A two-helix minibinder against a Clostridium DUF2004 protein

The starting design is a 69-residue minibinder that lays its first helix across a largely helical, acidic surface of a DUF2004 domain-containing protein from Clostridium. All structures and binding effects here are computed, not measured, and may be mistaken.

Target sequence: MKSSDIIEYLEQNGLEEVEQLEQNDEYILIKFFYDFDKDEVKAAENYANEECDFEADSDEWYDEFYMPYLKDIALDNVEGIIEDAMEELDIEGKYRQMENDSKSLGYIKFIVVFTKIDSEIDLDEVLNDFND

Starting design: RSRSRRELRRVERRIGYAEVAIRGLVRYAERRNRAGDADDDDLRHYAREFFELVAHYDALLAERARLLQ

Modelled complex:
């Protein structure tokens, strides 16, 4: 299991600023960003405009409609990329969104941990123990 | 082959996003028009945006067709 192959795969699938945070005999921990493209932003804007009675500057428009829509897009896309990586590279992985300020970011941050397919490591524990 | 699958999956997602954008625009424009809040300049703006979104949507459908060959 080579960190460089995993990083290259994630970058080729459009994930941004892919960076290894930790590597040892048991796992590889990686941070990356999902940057929203114009189609995603336009969909979220028009969805929020249609669903929300308040103006685009309002907290409700942003917090209840616009950002949840974008977060769902990011989660769906990242899940697909990680699932494909597991299949293509014959590895097991689990990811989590890192907390962002919910206002005015054009991206969402993630961490992912990968192990060999037959590893007995608790990936949730690795992710839960990560700080920073 | 797996690259083609990823490309197809991405195009299908973008088709869905375009559909959401178009639906949102139409419903928003209809709401403004029924309320009497949209003047002629507004209606022209909505129409221009609609045609741009539909053209983009059609391009995505053509790309999907190409990938399915």
């Amino acid at each position: 299991m080579k960190s460089s192959d995993i990083i290259e795969y994630l970058e080729q699938n459009g994930l941004e600023e892919v960076e290894q945070l930790e590597q040892n005999d048991e796992y590889i921990l990686i941070k990356f960003f999902y940057d929203f493209d114009k189609d995603e932003v336009k969909a979220a804007e028009n969805y929020a405009n249609e669903e929300c009675d308040f103006e685009a500057d309002s907290d409700e428009w942003y917090d209840e409609f616009y950002m949840p829509y974008l977060k769902d897009i990011a989660l769906d896309n990242v899940e697909g990329i990680i699932e494909d990586a597991m299949e293509e590279l014959d590895i097991e992985g689990k990811y989590r969104q890192m907390e962002n300020d919910s206002k005015s970011l054009g991206y969402i941050k993630f961490i992912v941990v990968f192990t060999k397919i037959d590893s007995e490591i608790d990936l949730d524990e690795v992710l839960n123990d990560f700080n920073d | 082959r797996s690259r083609s699958r990823r490309e197809l999956r991405r195009v299908e997602r973008r088709i869905g996003y375009a559909e959401v954008a178009i639906r949102g625009l139409v419903r928003y424009a209809e709401r403004r028009n029924r309320a009497g809040d949209a003047d002629d300049d507004d209606l022209r703006h909505y129409a221009r945006e609609f045609f741009e979104l539909v053209a983009h949507y059609d391009a995505l459908l053509a790309e999907r067709a190409r990938l399915l060959q």

Early in the binder's first helix, Arg6, Arg10, Arg13 and Arg14 meet the target's Asn13, Asp37, Asn77 and Asp39, respectively. In the middle, binder Tyr17, Val20 and Ala21 rest against a patch that includes target Lys42, Ala43, Tyr69 and Ile73. Farther along, binder Arg27, Tyr28 and Arg31 reach target Asn49 and Glu50. The second helix contributes Glu49 and His56, which meet target Lys42 and Asp39.

The first design carries Y17V. Binder Tyr17 lies against target Asp39, Glu40 and Ile73 and hydrogen bonds to Asn77. The change is a predicted loss relative to the start, and the binder can no longer be placed reliably on the target. Valine is probably too short to cover the surface under the ring, and it has no hydroxyl to offer.

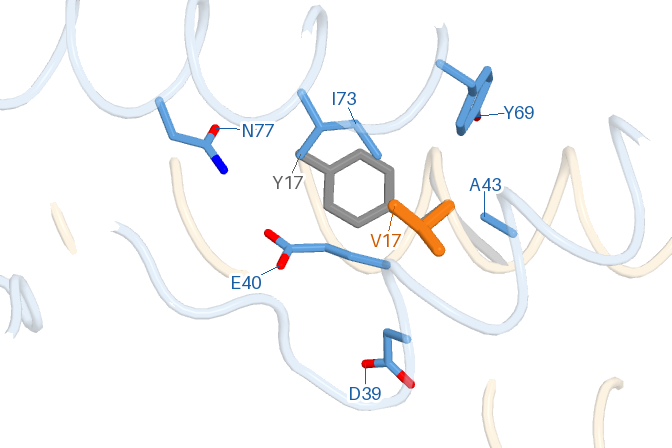
Y17V laid onto the earlier pose near target Asp39, Glu40, Ile73 and Asn77, with the old side chain gray, the new one orange and target residues blue. Dashes in these pictures mark polar contacts in a single prediction; the text goes by what most predictions agree on, which may be fewer bonds.

R6N shortens binder Arg6, which leans on target Asn13 and hydrogen bonds to it. Predicted binding is essentially unchanged, and the change is not kept. Asparagine preserves the hydrogen bond, while the salt bridge from binder Arg10 to target Asp37 disappears at no evident net cost.

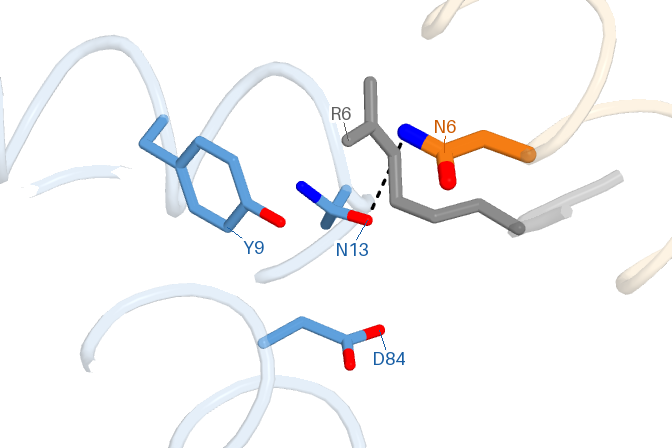
R6N with target Tyr9, Asn13 and Asp84.

R6Q puts a longer amide in place of the same arginine beside target Asn13. This is predicted to be tolerated, without gain, so the start remains the best design so far. Glutamine only grazes target Gln12 and Asn13, and binder Arg10 again loses its bridge to target Asp37. The hydrogen bond at position 6 appears dispensable.

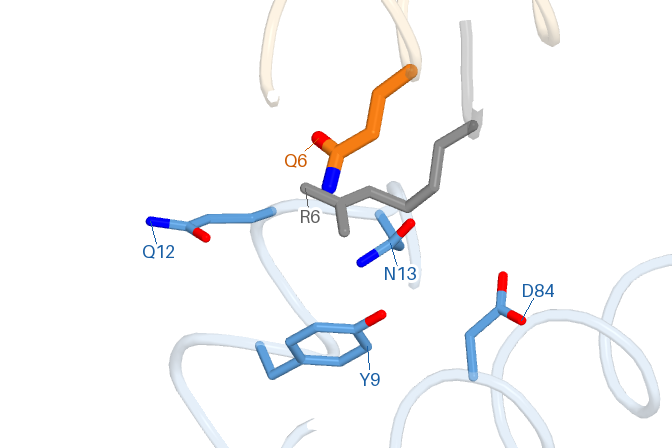
R6Q with target Tyr9, Gln12, Asn13 and Asp84.

R13M/R27G/E49R alters both helices. Binder Arg13 hydrogen bonds to target Asn77, binder Arg27 rests on target Glu50, and binder Glu49 pairs with target Lys42. The combination is expected to hurt and is set aside. No dependable binding arrangement emerges. Arginine could repel target Lys42, and methionine cannot replace the hydrogen bond, but the loss cannot be assigned to any one change.

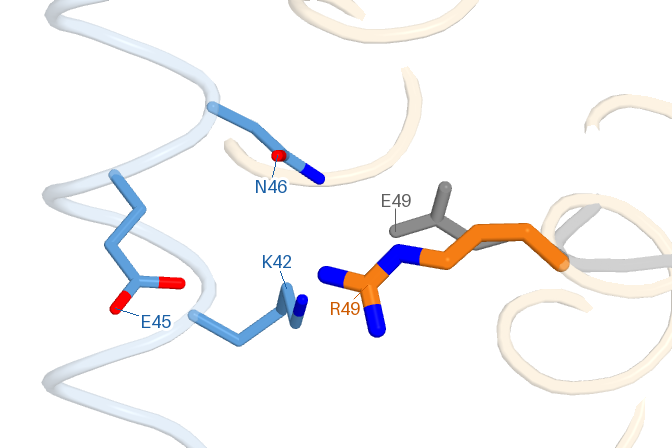
E49R laid onto the earlier pose, with target Lys42, Glu45 and Asn46.

R13Q changes only binder Arg13, which both lies against target Asn77 and hydrogen bonds to it. The result is a large predicted gain, making this the best design so far. Glutamine keeps the hydrogen bond, and binder Arg10 gains a salt bridge to target Glu40. A compact, neutral amide is a natural partner for asparagine, and removing a bulky positive neighbor may leave Arg10 freer to reach the acid.

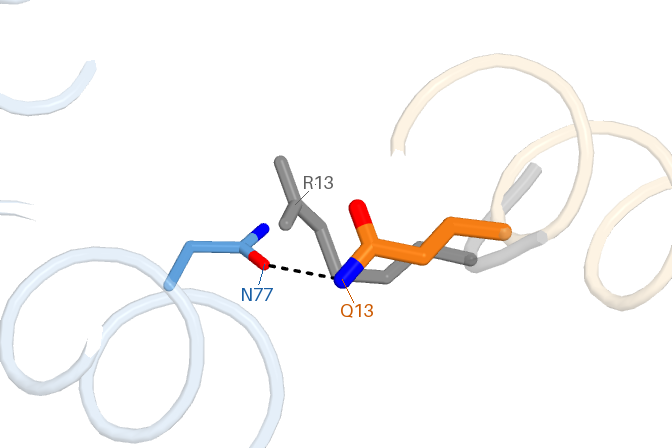
R13Q with target Asn77.

With Gln13 carried forward, Y28N replaces the binder tyrosine that sits against target Asn49, late in the first helix. The predicted effect is strongly negative, and the tyrosine stays. The variant's position on the target becomes uncertain. The broad ring likely supports this end of the interface in a way that a small polar side chain cannot, and asparagine is also a poorer helix former.

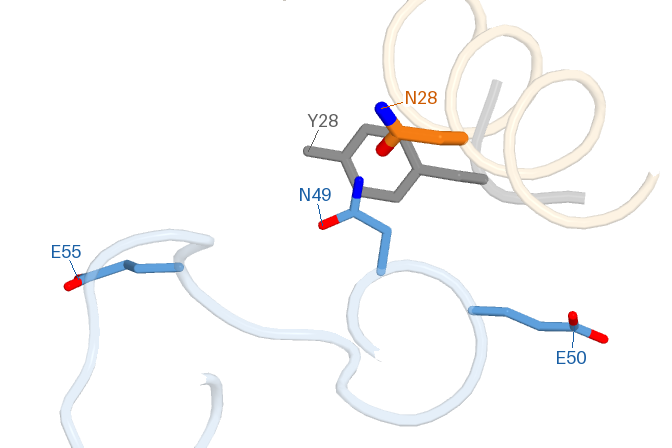
Y28N with target Asn49, Glu50 and Glu55.

S4R adds a positive charge near the binder's amino terminus, where Ser4 has no lasting contact with the target. Predicted binding stays about level, and serine is retained. The arginine finds no steady partner either, suggesting that extra charge does little away from the interface, even against an acidic protein.

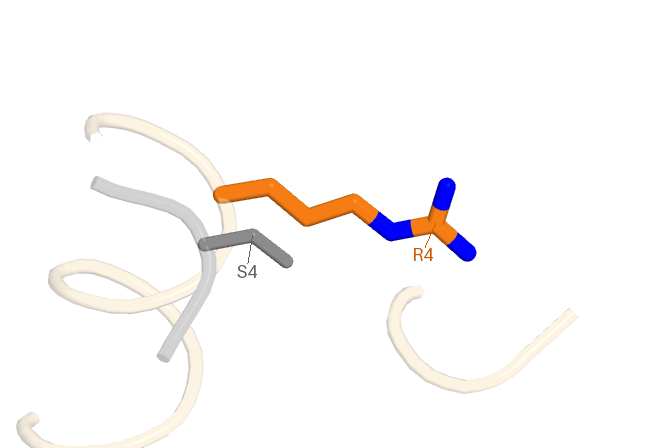
S4R, with no target residue near enough to be drawn.

The next design combines R14K/N33V/F50Y. In the best design so far, binder Arg14 forms a salt bridge with target Asp37 and lies along Asp39, while binder Asn33 and Phe50 make no persistent target contact. Predicted binding is improved, and all three changes are carried forward. Lys14 keeps the arginine's contacts, Val33 and Tyr50 remain without target partners, and binder Glu49 gains a hydrogen bond to target Asn46. A subtle adjustment of the helices could be responsible, but no single change can be credited.

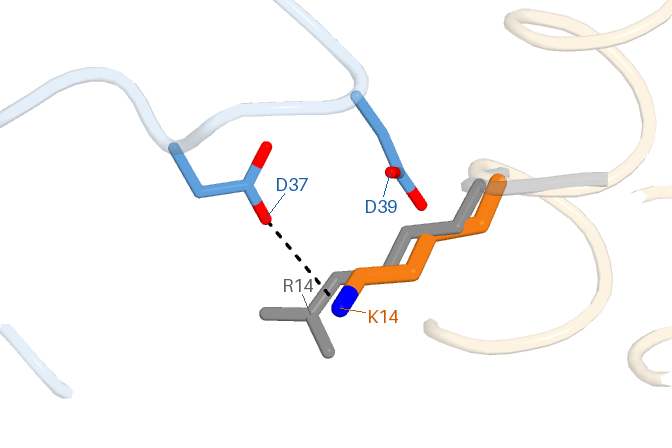
R14K with target Asp37 and Asp39.

V20W enlarges binder Val20, which nestles against target Ala43 and Tyr69 in the middle of the interface. This is predicted to be severely damaging and is dropped. The modelled binder has no well-defined seat on the target. The likely reason is crowding, since a space that suits valine may not admit an indole ring without pushing the helix away.

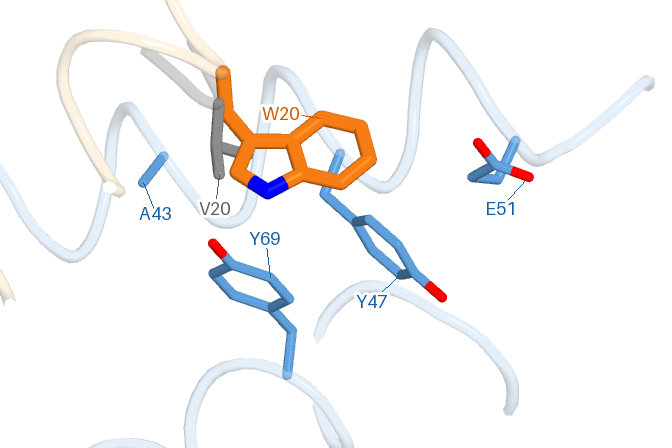
V20W with target Ala43, Tyr47, Glu51 and Tyr69.

R6M puts a nonpolar chain at binder position 6, where arginine now only brushes target Tyr9 and Asn13. The predicted effect is neutral, and arginine is kept. Methionine makes just a glancing contact with target Asn13. Together with the two amide replacements, this suggests that this edge of the site cares little about side-chain chemistry.

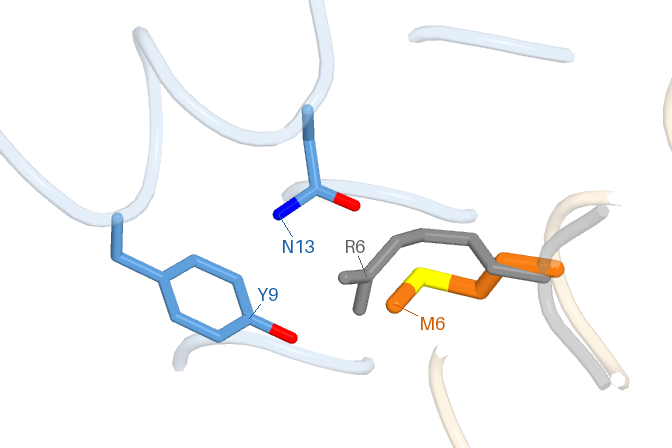
R6M with target Tyr9 and Asn13.

R27P replaces binder Arg27, which at this stage rests on target Glu50 and forms a salt bridge with it. The change is expected neither to help nor to hurt, and it is not adopted. Proline hardly reaches Glu50. Since proline usually disturbs a helix, the tolerance is notable, and it suggests that the salt bridge brings little net benefit.

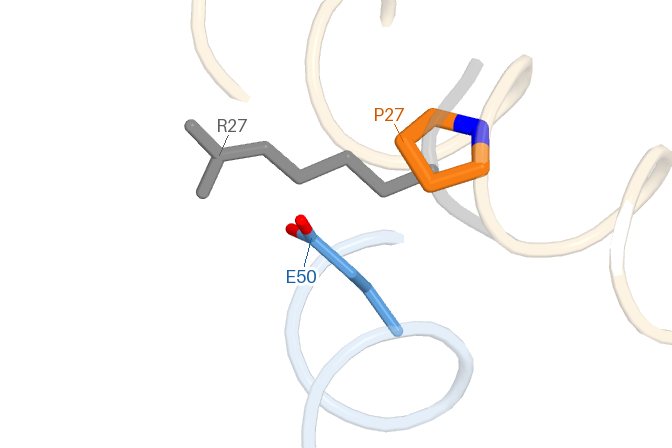
R27P with target Glu50.

K14N exchanges a charge for a short amide where binder Lys14 bridges to target Asp37 and lies along Asp39. A large predicted loss follows, so lysine stays. Asparagine hydrogen bonds to both aspartates and still rests on Asp39, but the salt bridge is gone. Binder Val20 also loses target Tyr69, and binder Glu49 loses its bond to target Asn46. Neutral hydrogen bonds seem a poor substitute for a long, positive side chain at this acidic spot.

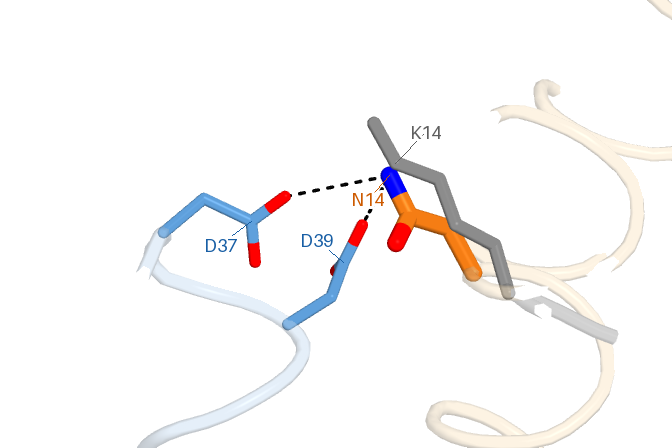
K14N with target Asp37 and Asp39.

E49D shortens binder Glu49, on the second helix, which forms a salt bridge with target Lys42 and a hydrogen bond with Asn46. Predicted binding is sharply reduced, and the change is discarded. Aspartate makes only faint contact with target Lys42, and binder Tyr17 comes away from target Asp39. New contacts from binder Arg6 to target Tyr9, Asn13 and Asp84 do not compensate. With the charge preserved, the missing reach of one methylene group is the probable cause.

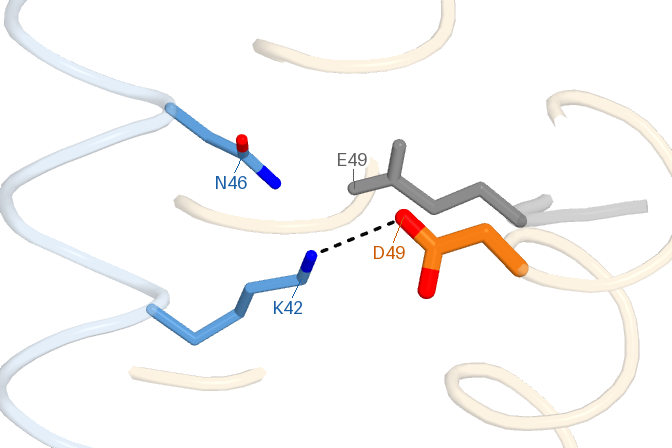
E49D with target Lys42 and Asn46.

Y17R places a positive side chain where the ring of binder Tyr17 covers target Asp39, Glu40 and Ile73. It is expected to hurt badly and is not kept. The complex no longer takes on a trustworthy arrangement. Despite the nearby acids, arginine fails to replace tyrosine, as valine did, which points to a need for a broad, flat ring.

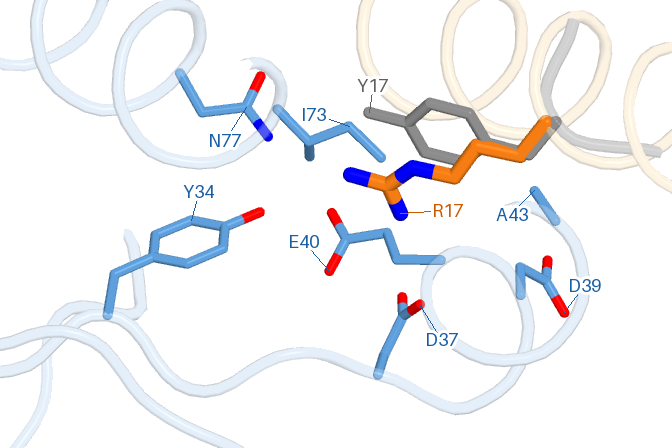
Y17R laid onto the earlier pose, with target Asp37, Asp39, Glu40, Ile73 and Asn77.

Y17R/A21H/R27E joins the same replacement of the ring to two other changes. Binder Ala21 sits against target Lys42 and Asn46, with a backbone hydrogen bond to the latter, and binder Arg27 pairs with target Glu50. The predicted loss is large, leaving the best design so far in place. Where this variant would sit is unclear. Histidine may crowd the target and glutamate may repel Glu50, but Y17R alone is already very damaging, so neither can be judged here.

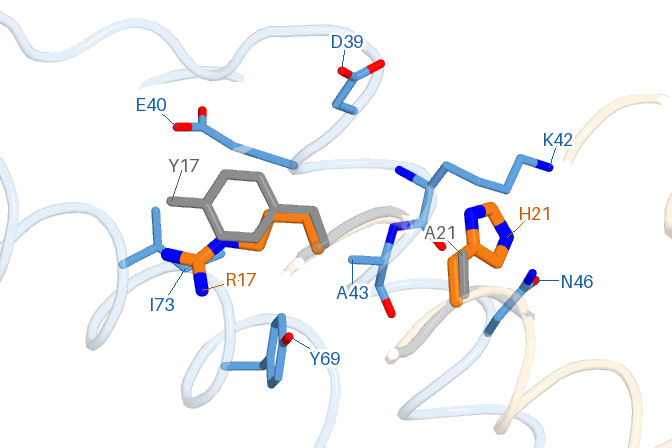
Y17R/A21H laid onto the earlier pose, with target Asp39, Glu40, Lys42, Asn46 and Ile73.

R27G, now on its own, removes the binder side chain that lies on target Glu50 and pairs with its charge. The change is predicted to be advantageous and is kept. Glycine has little contact with Glu50, while distant binder Arg6 gains a hydrogen bond to target Asn13. These contacts do not readily explain the gain, given how little position 6 matters in other designs. The result does suggest that the loss with R13M/R27G/E49R involves its other changes, although the background differs.

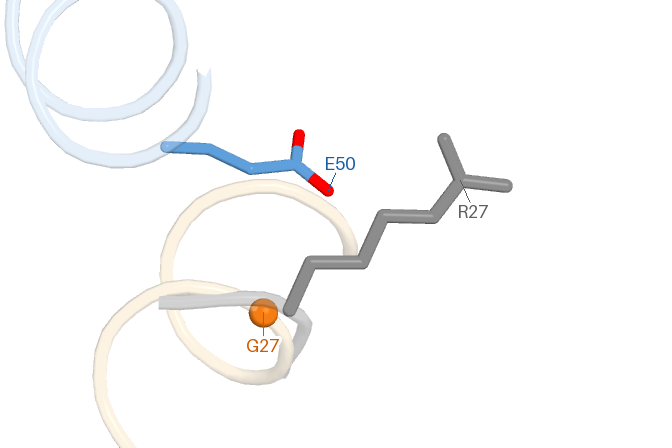
R27G with target Glu50.

The best design overall carries R13Q/R14K/R27G/N33V/F50Y, and its predicted binding is greatly improved over the start.

Final design: RSRSRRELRRVEQKIGYAEVAIRGLVGYAERRVRAGDADDDDLRHYAREYFELVAHYDALLAERARLLQ

Its interface is modelled with confidence. Binder Arg9 forms a salt bridge with target Asp84, binder Arg10 with target Asp37 and Glu40, and binder Lys14 with target Asp37. At the far end, binder Arg31 hydrogen bonds to the backbone of target Asn49, Glu50 and Cys52, while binder His56 holds target Asp39 from the second helix.

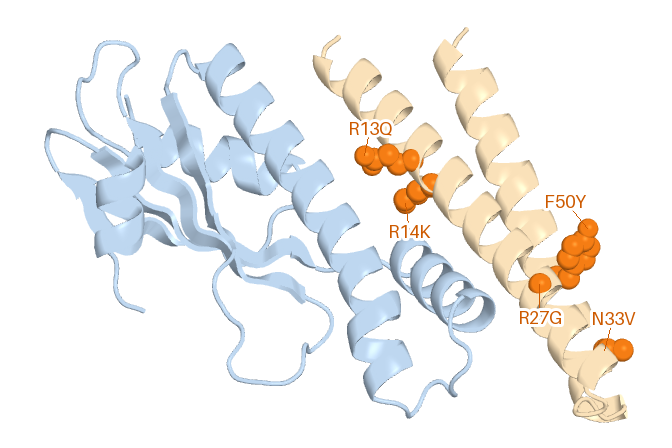
The whole final complex, with the target pale blue, the binder pale orange and side chains that differ from the start as orange spheres.

For this target, the predictions favor a closely fitting helix with well-placed charges around it. Binder position 17 wants a tyrosine ring over target Asp39, Glu40 and Ile73, position 20 a compact nonpolar side chain against target Ala43 and Tyr69, and position 28 another tyrosine against target Asn49. Among polar contacts, the predictions favor glutamine at binder position 13 for target Asn77, lysine or arginine at 14 for target Asp37, and the full length of glutamate at 49 for target Lys42 and Asn46. Binder Arg9, Arg10, Ala21, Arg31 and His56 also make contacts, but their individual worth is untested.

The changes to avoid are those that remove either ring, add great bulk at binder position 20, put a short neutral residue at 14 or shorten the acid at 49. Binder positions 4 and 6 appear permissive, and glycine is preferred to arginine at 27. Acidic as this target is, a positive side chain is predicted to help only at particular sites.